Mutations in a minibinder for kinesin light chain

The target was kinesin light chain from leotiomyceta, possibly a single domain of the protein.

Target sequence: MANLASTYWNQGRWKEAESLEVQVMETMKTVLGPDHPDTLTSMANLASTYRNQGRWKEAESLEVQVMETIKTVLGPDHPDTLTSMANLAFTWNSQGRDDKAFELMEQTGV

Starting binder sequence: NSSSSKDELKIRFDRLAAKVLARILRFLKNLEEDDDSKSDKFSIEQIDKYMKKIKEFAEKDEALKKPASQVLKILEEVKEIIKKIQ

Predicted complex (target, then binder):
Amino acid sequence: MANLASTYWNQGRWKEAESLEVQVMETMKTVLGPDHPDTLTSMANLASTYRNQGRWKEAESLEVQVMETIKTVLGPDHPDTLTSMANLAFTWNSQGRDDKAFELMEQTGV
Amino acid sequence: NSSSSKDELKIRFDRLAAKVLARILRFLKNLEEDDDSKSDKFSIEQIDKYMKKIKEFAEKDEALKKPASQVLKILEEVKEIIKKIQ
């Protein structure tokens, strides 16, 4: 009973939730600016949603923007910058682009 | 003094908007996970409280009306989702 109702609701709620995540991200960009920490968090969260769905190109698009922005605002050695680079490297590895992922992680000096 | 009063209003609005939008984002992630052990208690009462505060900023500063309406629109949509699941 709960499993069947939950499955039906999740299918519809998944599309509504994704739509609202996009709206939240776009609104944060407009209201707070594209460089605001919460805007960057919303972009990373949406990228994670796309990764979980295997939508690697959409995830990559957001992750590049997050990484470039955080690197510029916080510097290349900041923990959040390193986390954003790791997320992008994971996405590139999932696309079979291991060379790009390796090159990116070499920039961290890790 | 100079324009510091308007700067303060925008800073306060941005802080509230960030808090509200981040709360919504957490609600949406919990909804996607559908994990019974994660109780999200985002209520219509909390949403109405946020909407009232955001509307007050729009009344105080014309420049804040458009960004306030964007946040209010999202809050209305979240309110409708909560009604469906309660």
């Amino acid at each position: 009973m709960a499993n069947l109702a939950s499955t039906y609701w999740n299918q519809g709620r998944w599309k509504e939730a994704e739509s609202l995540e996009v709206q939240v991200m776009e609104t944060m960009k407009t209201v707070l600016g594209p460089d605001h920490p919460d805007t960057l968090t919303s972009m990373a969260n949406l990228a994670s949603t796309y990764r979980n769905q295997g939508r690697w190109k959409e995830a990559e698009s957001l992750e590049v923007q997050v990484m470039e922005t955080i690197k510029t605002v916080l510097g290349p050695d900041h923990p959040d910058t390193l986390t954003s680079m790791a997320n992008l490297a994971f996405t590139w590895n999932s696309q079979g682009r291991d060379d790009k992922a390796f090159e990116l992680m070499e920039q961290t000096g890790v | 003094n100079s324009s510091s009063s308007k700067d303060e209003l925008k800073i306060r609005f941005d802080r509230l908007a960030a808090k509200v939008l981040a709360r919504i984002l957490r609600f949406l992630k919990n909804l996607e996970e559908d994990d019974d052990s994660k109780s999200d208690k985002f209520s219509i009462e909390q949403i109405d409280k946020y909407m009232k505060k955001i509307k007050e900023f729009a009344e105080k500063d014309e420049a804040l009306k458009k960004p306030a309406s964007q946040v209010l629109k999202i809050l209305e949509e979240v309110k409708e989702i909560i009604k469906k699941i309660q």

All structures and effects described here were predicted by computation, and none was measured.

The first mutant, Leu25Gln + Leu31Val + Glu32Leu + Asp34Glu, was predicted to be tolerated, and the starting design remained the parent sequence. In the binder's first helix, Gln25 made a hydrogen bond to target Asn45, and Leu32 replaced a negative charge lying near the target's Glu21. Glu34, in the following loop, lost the original aspartate's salt bridge to target Arg13. These gains and losses may have cancelled.

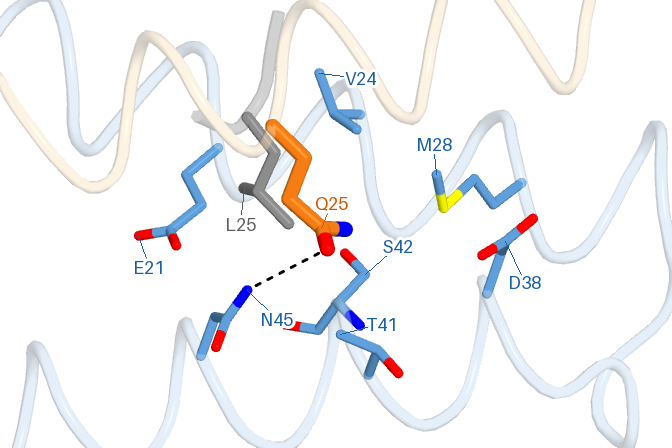
Leu25Gln near target Glu21, Ser42 and Asn45, with the old side chain gray, the new one orange and target residues blue. Here and below, any dashes link polar atoms that lie close in one sampled model; the text counts only contacts that most of the models share.

Ile81Phe was predicted to be helpful and was carried forward. From the binder's third helix, isoleucine had reached only Leu20 on the target, whereas phenylalanine also lay against Arg13 and Glu16. Charged residues like these have nonpolar stretches in their side chains, and the broad ring probably covered that surface along with the leucine.

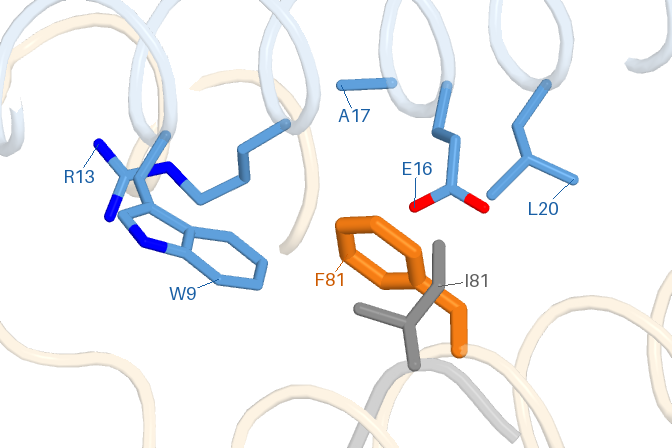
Ile81Phe beside target Arg13, Glu16 and Leu20.

Phe81His, made on this new parent sequence, was predicted to be harmful and was dropped. Histidine formed a hydrogen bond to target Glu16 but gave up the phenylalanine's packing, including that against Leu20. The comparison suggested that nonpolar coverage was worth more here than a polar bond.

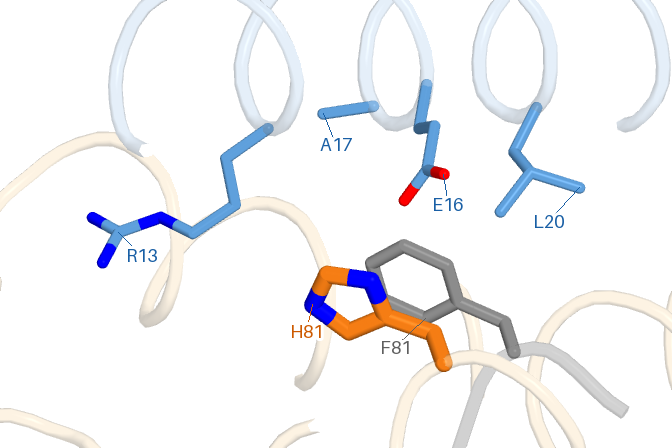
Phe81His beside target Arg13, Glu16 and Leu20.

The combination Leu21His + Leu25Lys + Pro67Trp was predicted to be severely damaging. His21 still met target Thr27 and Met28, Lys25 lay against Val24 and Ser42, and Trp67, in the third helix, bonded to the backbone of target Thr30. The contacts alone did not explain the decline, although placing polar groups against the target's nonpolar Val24 and Met28 may have been costly.

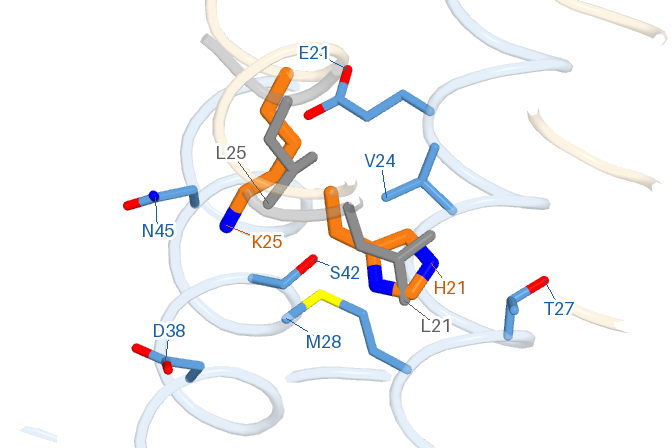
Leu25Lys and Leu21His near target Val24, Thr27, Met28 and Ser42.

On its own, Leu21Tyr was predicted to be harmful. Tyrosine kept the leucine's contacts with target Thr27 and Met28 and added Val24 and Leu32. However, the binder's Ala18 lost touch with target Leu32, and its Ile24 and Ile74 with target Val24. The larger ring may have disturbed the fit of its neighbours, so touching more of the target brought no benefit.

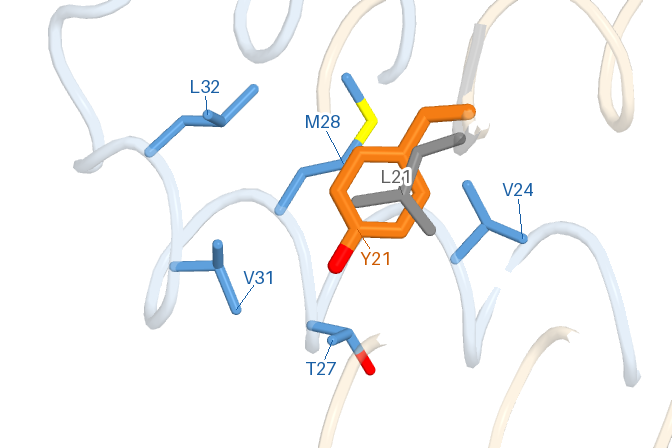
Leu21Tyr among target Val24, Thr27, Met28 and Leu32.

The mutant Ile24Trp + Leu28Phe + Lys29Ser + Gln70Val was predicted to be highly damaging. No reliable binding arrangement emerged, so only the old contacts could be read. Binder Ile24 had rested on target Val24, Leu28 on Ala17, Leu20 and Glu21, and Gln70 had bonded to Thr30. Two bulky rings may have crowded this face of the first helix, but no mutation could be blamed individually.

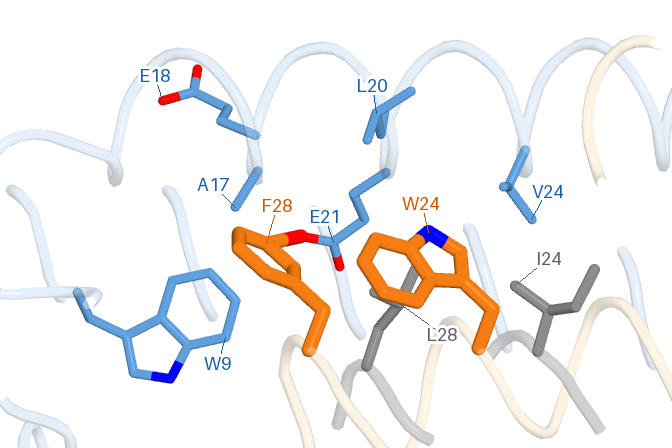
Leu28Phe and Ile24Trp near target Ala17, Leu20, Glu21 and Val24.

For Leu21Pro + Leu25Phe + Leu31Phe, the predicted effect was very harmful, and the binder's placement was again uncertain. Leu21 and Leu25 had sat against the target's Met28 and Ser42, respectively, while Leu31 was peripheral. Proline cannot donate the backbone hydrogen bond that a helix needs, which made distortion at position 21 a plausible cause.

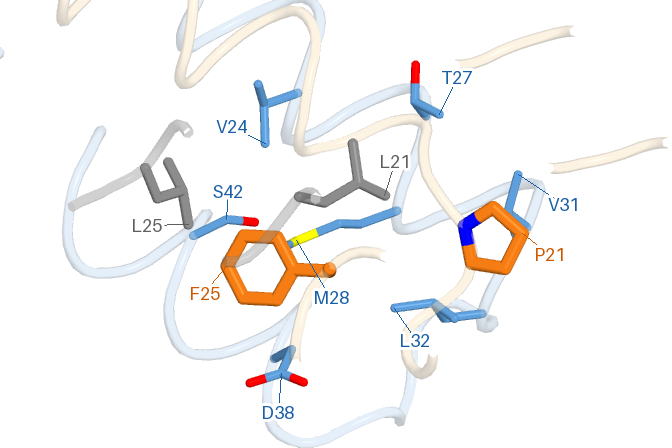
Leu25Phe and Leu21Pro, overlaid on the parent sequence's pose, near target Thr27, Met28 and Ser42.

Leu25Ala + Glu77Ile + Phe81Glu was predicted to be damaging. Ala25 no longer reached target Ser42, and Ile77, in the third helix, exchanged a hydrogen bond to target Gln23 for contact with Leu20. Glu81 made no lasting contact. It removed the useful ring and put a negative charge near the target's Glu16, either of which could have contributed.

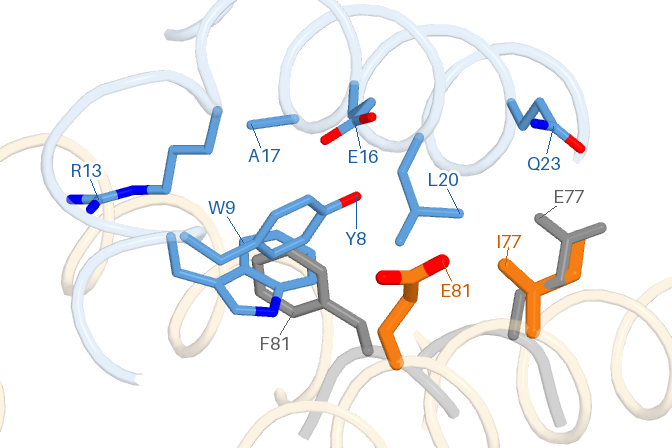
Phe81Glu and Glu77Ile near target Glu16, Leu20 and Gln23.

Together, Leu21Met + Val71Phe + Ile74Tyr were predicted to be strongly harmful. Met21 kept the leucine's contacts, and Phe71 only grazed target Thr27, as valine had. Tyr74 left Thr27 and bonded to the backbone of target Leu20. Meanwhile, binder Pro67 lost target Val31 and Gln70 lost its bond to Thr30, hinting that the added bulk had unsettled the third helix.

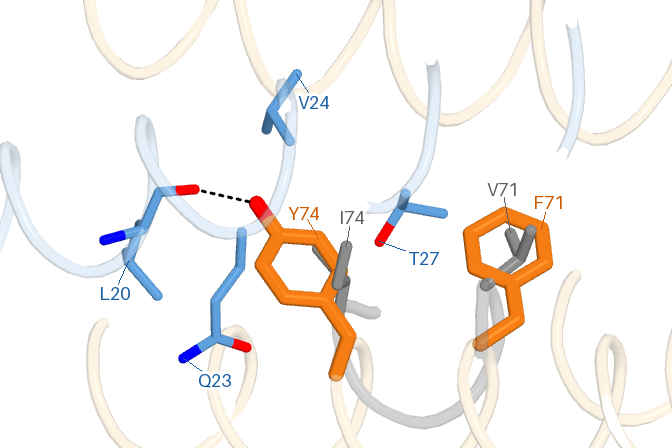
Ile74Tyr and Val71Phe near target Leu20, Gln23, Val24 and Thr27.

Leu21His + Leu25His + Lys29Ala was predicted to be very damaging. His21 lay against target Val24 and Met28 but lost Thr27, and His25 and Ala29 merely brushed target Glu21. Like the earlier mutant containing His21, this one put a polar ring on a nonpolar patch, a possible shared cause that neither mutant isolated.

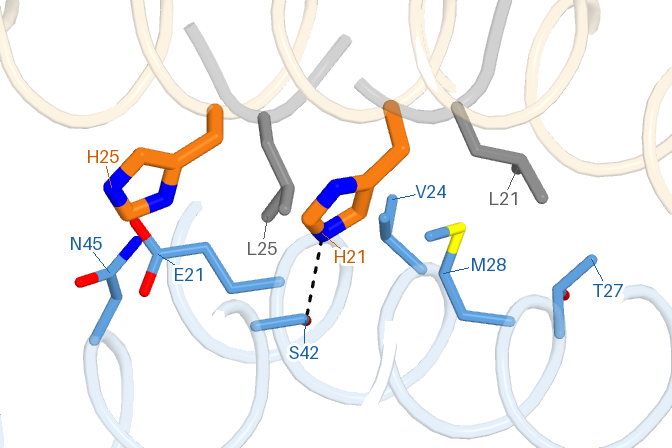
Leu21His and Leu25His near target Glu21, Val24, Met28 and Ser42.

The prediction for Ala17Ser + Ala18Gly + Ile24Asp was that it would be severely harmful, and no dependable complex was obtained. In the parent sequence, these first-helix residues lay near the target's Val31, Leu32 and Val24, respectively. Serine and glycine favor helices less than alanine does, and aspartate is costly to bury against valine, so both folding and packing may have suffered.

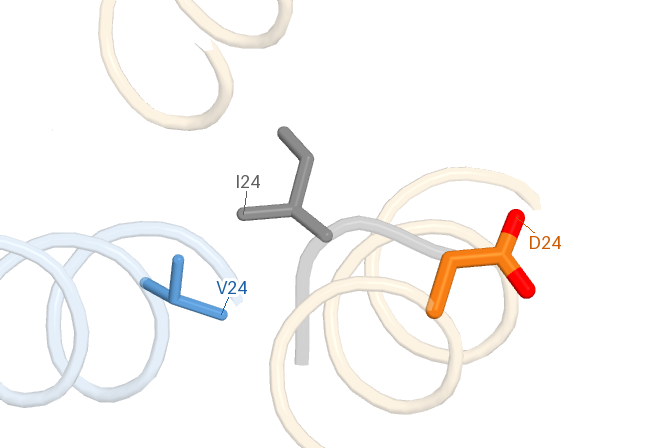
Ile24Asp, overlaid on the parent sequence's pose, beside target Val24.

Leu25Glu + Leu31Arg + Glu32Gln was predicted to be harmless, but it offered no gain and was not kept. Glu25 formed a hydrogen bond to target Ser42, and Arg31 made no consistent contact where leucine had made little. Gln32 removed the like charge near target Glu21 but lost a bond to Thr49. Position 25 again seemed able to accept a polar side chain that found a partner.

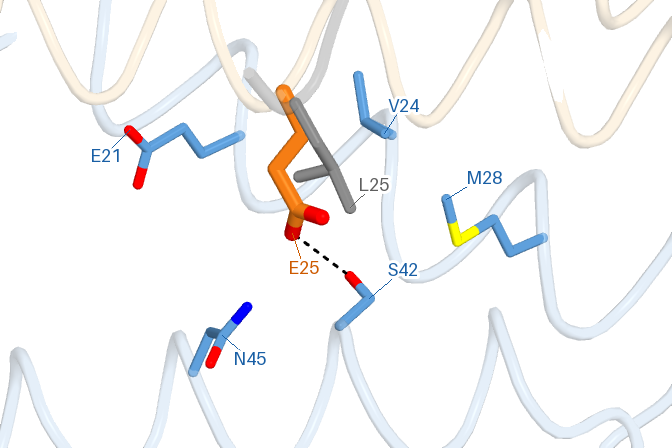
Leu25Glu near target Glu21, Ser42 and Asn45.

Leu25His + Glu32Leu + Asp34Glu was predicted to be advantageous and became the parent sequence. His25 kept the contact with target Ser42 and added hydrogen bonds to Glu21 and Asn45. Binder Leu32 spread over target Trp14, Ala17, Glu18 and Glu21 without glutamate's repulsion, and its backbone bonded to Trp14. Glu34 lost the salt bridge to target Arg13. The gain probably arose at positions 25 and 32, though they were not separated. His25 had not made these bonds alongside His21 and Ala29, so its value appeared to depend on its neighbours.

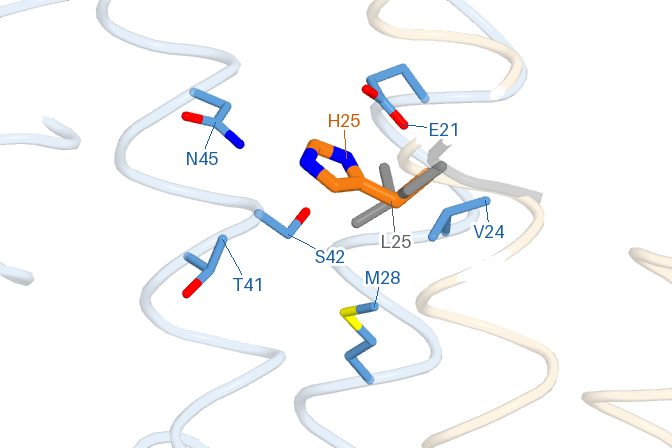
Leu25His near target Glu21, Ser42 and Asn45.

Asp14Lys + Lys29Phe + Ile82Val + Ile85Val was predicted to be helpful, and all four mutations were carried forward. The contacts did little to explain this. Phe29 lay against target Asn45 as lysine had, Lys14 remained at the fringe, and Val82 had no stable contact. Val85, at the end of the third helix, kept target Arg13 but lost Trp9. Better coverage of Asn45 by the flat ring was one possibility.

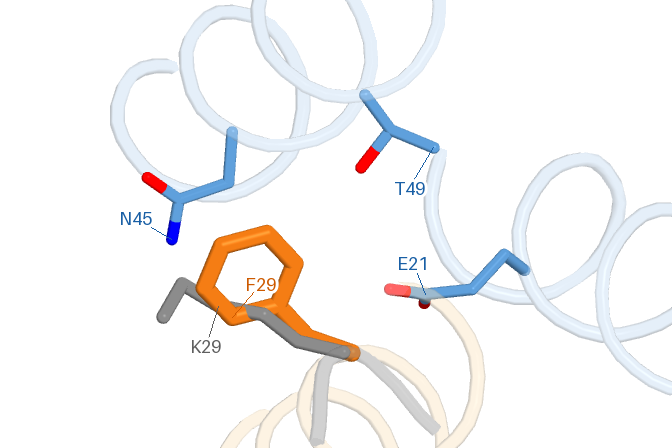
Lys29Phe near target Glu21, Asn45 and Thr49.

Against this parent sequence, Phe13Gly + Leu28Ile + Leu32Phe + Phe81Ala was predicted to be highly harmful. Ala81 lost the ring's contacts with target Glu16, Ala17 and Leu20, and Ile28 also lost Ala17. Phe32 retained target Trp14 and Ala17 but not Glu18, Glu21 or the backbone hydrogen bond. Packing thus thinned from both helices over the same stretch of target, while Gly13 may have weakened the first helix.

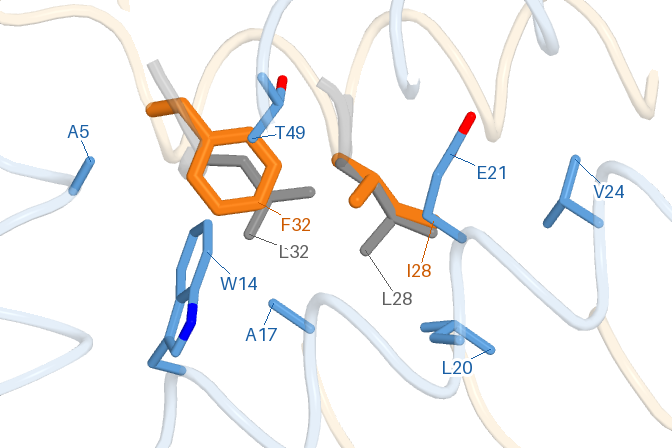
Leu32Phe and Leu28Ile near target Trp14, Ala17, Leu20 and Glu21.

The mutant Ala22Val + His25Ser + Phe29Gln + Glu77Asp was predicted to be damaging. Val22 gained contact with target Asp38, and Gln29 formed a hydrogen bond to Asn45. Ser25 still bonded to target Glu21 but no longer reached Ser42 or Asn45, and Asp77 lost the bond to Gln23. The shorter side chains at 25 and 77 probably gave up more than the others added.

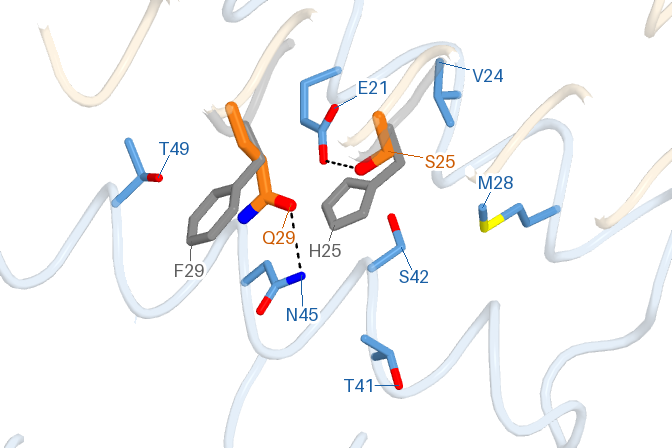
His25Ser and Phe29Gln near target Glu21, Ser42 and Asn45.

A strongly damaging effect was predicted for Phe29Asn + Asp35His + Gln70Thr + Phe81Gln. Asn29 only skimmed target Asn45, and loop position 35 stayed out of contact. Thr70 met target Thr27 in place of Thr30 and Val31. Gln81 bonded to target Glu16 and kept Leu20 but lost Ala17. As with His81, a polar bond seemed a poor substitute for phenylalanine, although the other losses could also have mattered.

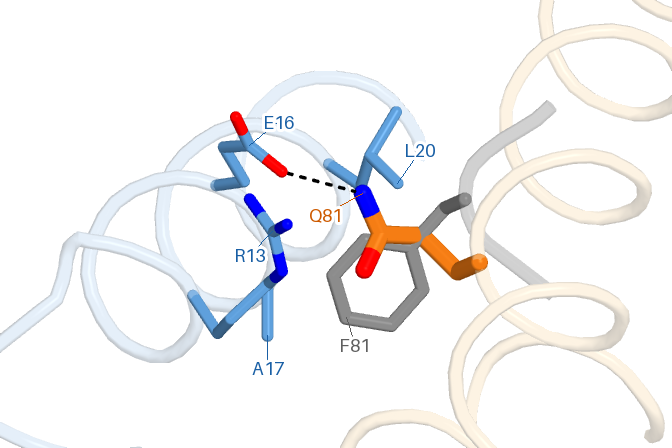
Phe81Gln beside target Glu16, Ala17 and Leu20.

Ala18Arg + Phe29Leu + Val71Ala was predicted to be harmful. Arg18 kept the contact with target Leu32, reached His36 and formed a salt bridge to Asp38. Leu29 still touched target Asn45, but binder His25 no longer packed against it. Ala71 lost target Val31, as did binder Pro67 and Gln70. The salt bridge apparently could not offset the accompanying changes.

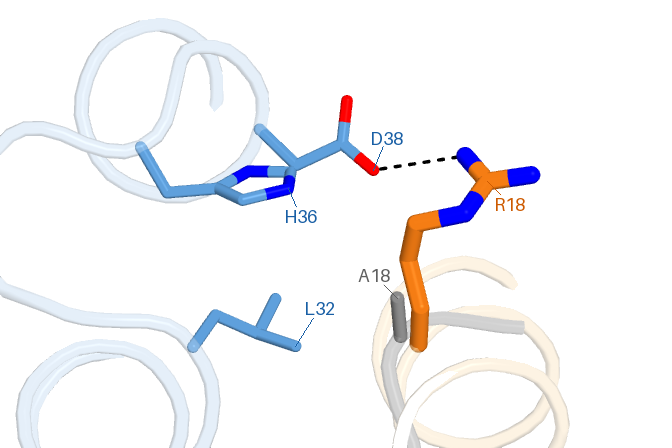
Ala18Arg near target Leu32, His36 and Asp38.

Ala18Arg + Ala22Val + Ile24Val was predicted to be tolerated, and the parent sequence stayed unchanged. Arg18 again paired with target Asp38, which Val22 also touched, and the binder's smaller Val24 still met the target's Val24. The third helix again lost its contacts with target Val31. Since that loss and Arg18 occurred in both mutants, the previous decline more likely involved Phe29Leu or Val71Ala.

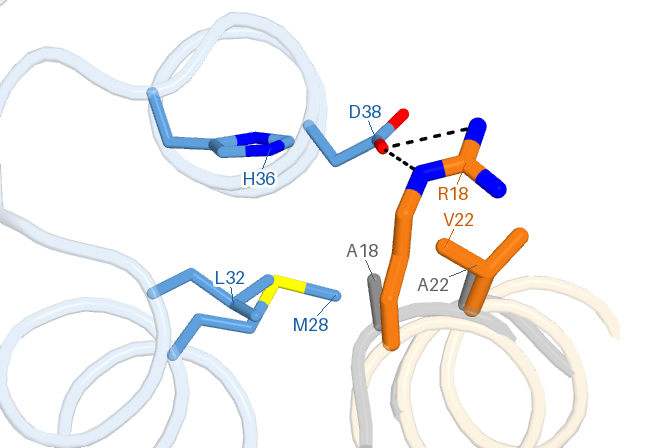
Ala18Arg and Ala22Val near target Met28, Leu32, His36 and Asp38.

The best design overall carried Asp14Lys + Leu25His + Lys29Phe + Glu32Leu + Asp34Glu + Ile81Phe + Ile82Val + Ile85Val. It was predicted to be a large improvement on the starting design, and its interface was modelled with confidence.

Final binder sequence: NSSSSKDELKIRFKRLAAKVLARIHRFLFNLLEEDDSKSDKFSIEQIDKYMKKIKEFAEKDEALKKPASQVLKILEEVKEFVKKVQ

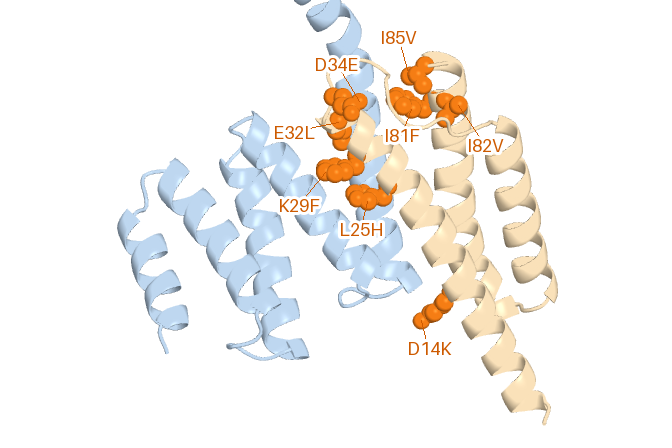
The final complex, with the target pale blue, the binder pale orange and side chains that differ from the start as orange spheres.

The predictions favored a binder whose first and third helices covered the target surface from Arg13 to Leu32 with well-fitted nonpolar side chains. The clearest preferences, each supported by single mutations, were phenylalanine at binder position 81, over target Glu16, Ala17 and Leu20, and leucine at 21, against target Thr27 and Met28. The best design also used leucine at binder positions 28 and 32 around target Ala17, and isoleucine at 24 and 74 near target Val24 and Thr27, with valine tolerated at 24.

Where the target offered polar partners, the predictions favored side chains long enough to reach them. His25 bridged target Glu21 and Asn45, with Phe29 alongside, while binder Gln70, Glu77 and Lys84 paired with target Thr30, Gln23 and Glu16. These preferences were less certain, because they rested on combined mutations or, for Lys84, on the modelled contact alone.

The predictions disfavored polar or small residues at binder position 81 and every replacement tried at 21. Mutants with bulky rings at 24, 28, 32, 71 or 74, shortened side chains at 25 or 77, or proline or glycine in the first helix also fared poorly, though always with other mutations present. An added hydrogen bond or salt bridge was generally not enough when the surrounding packing was lost.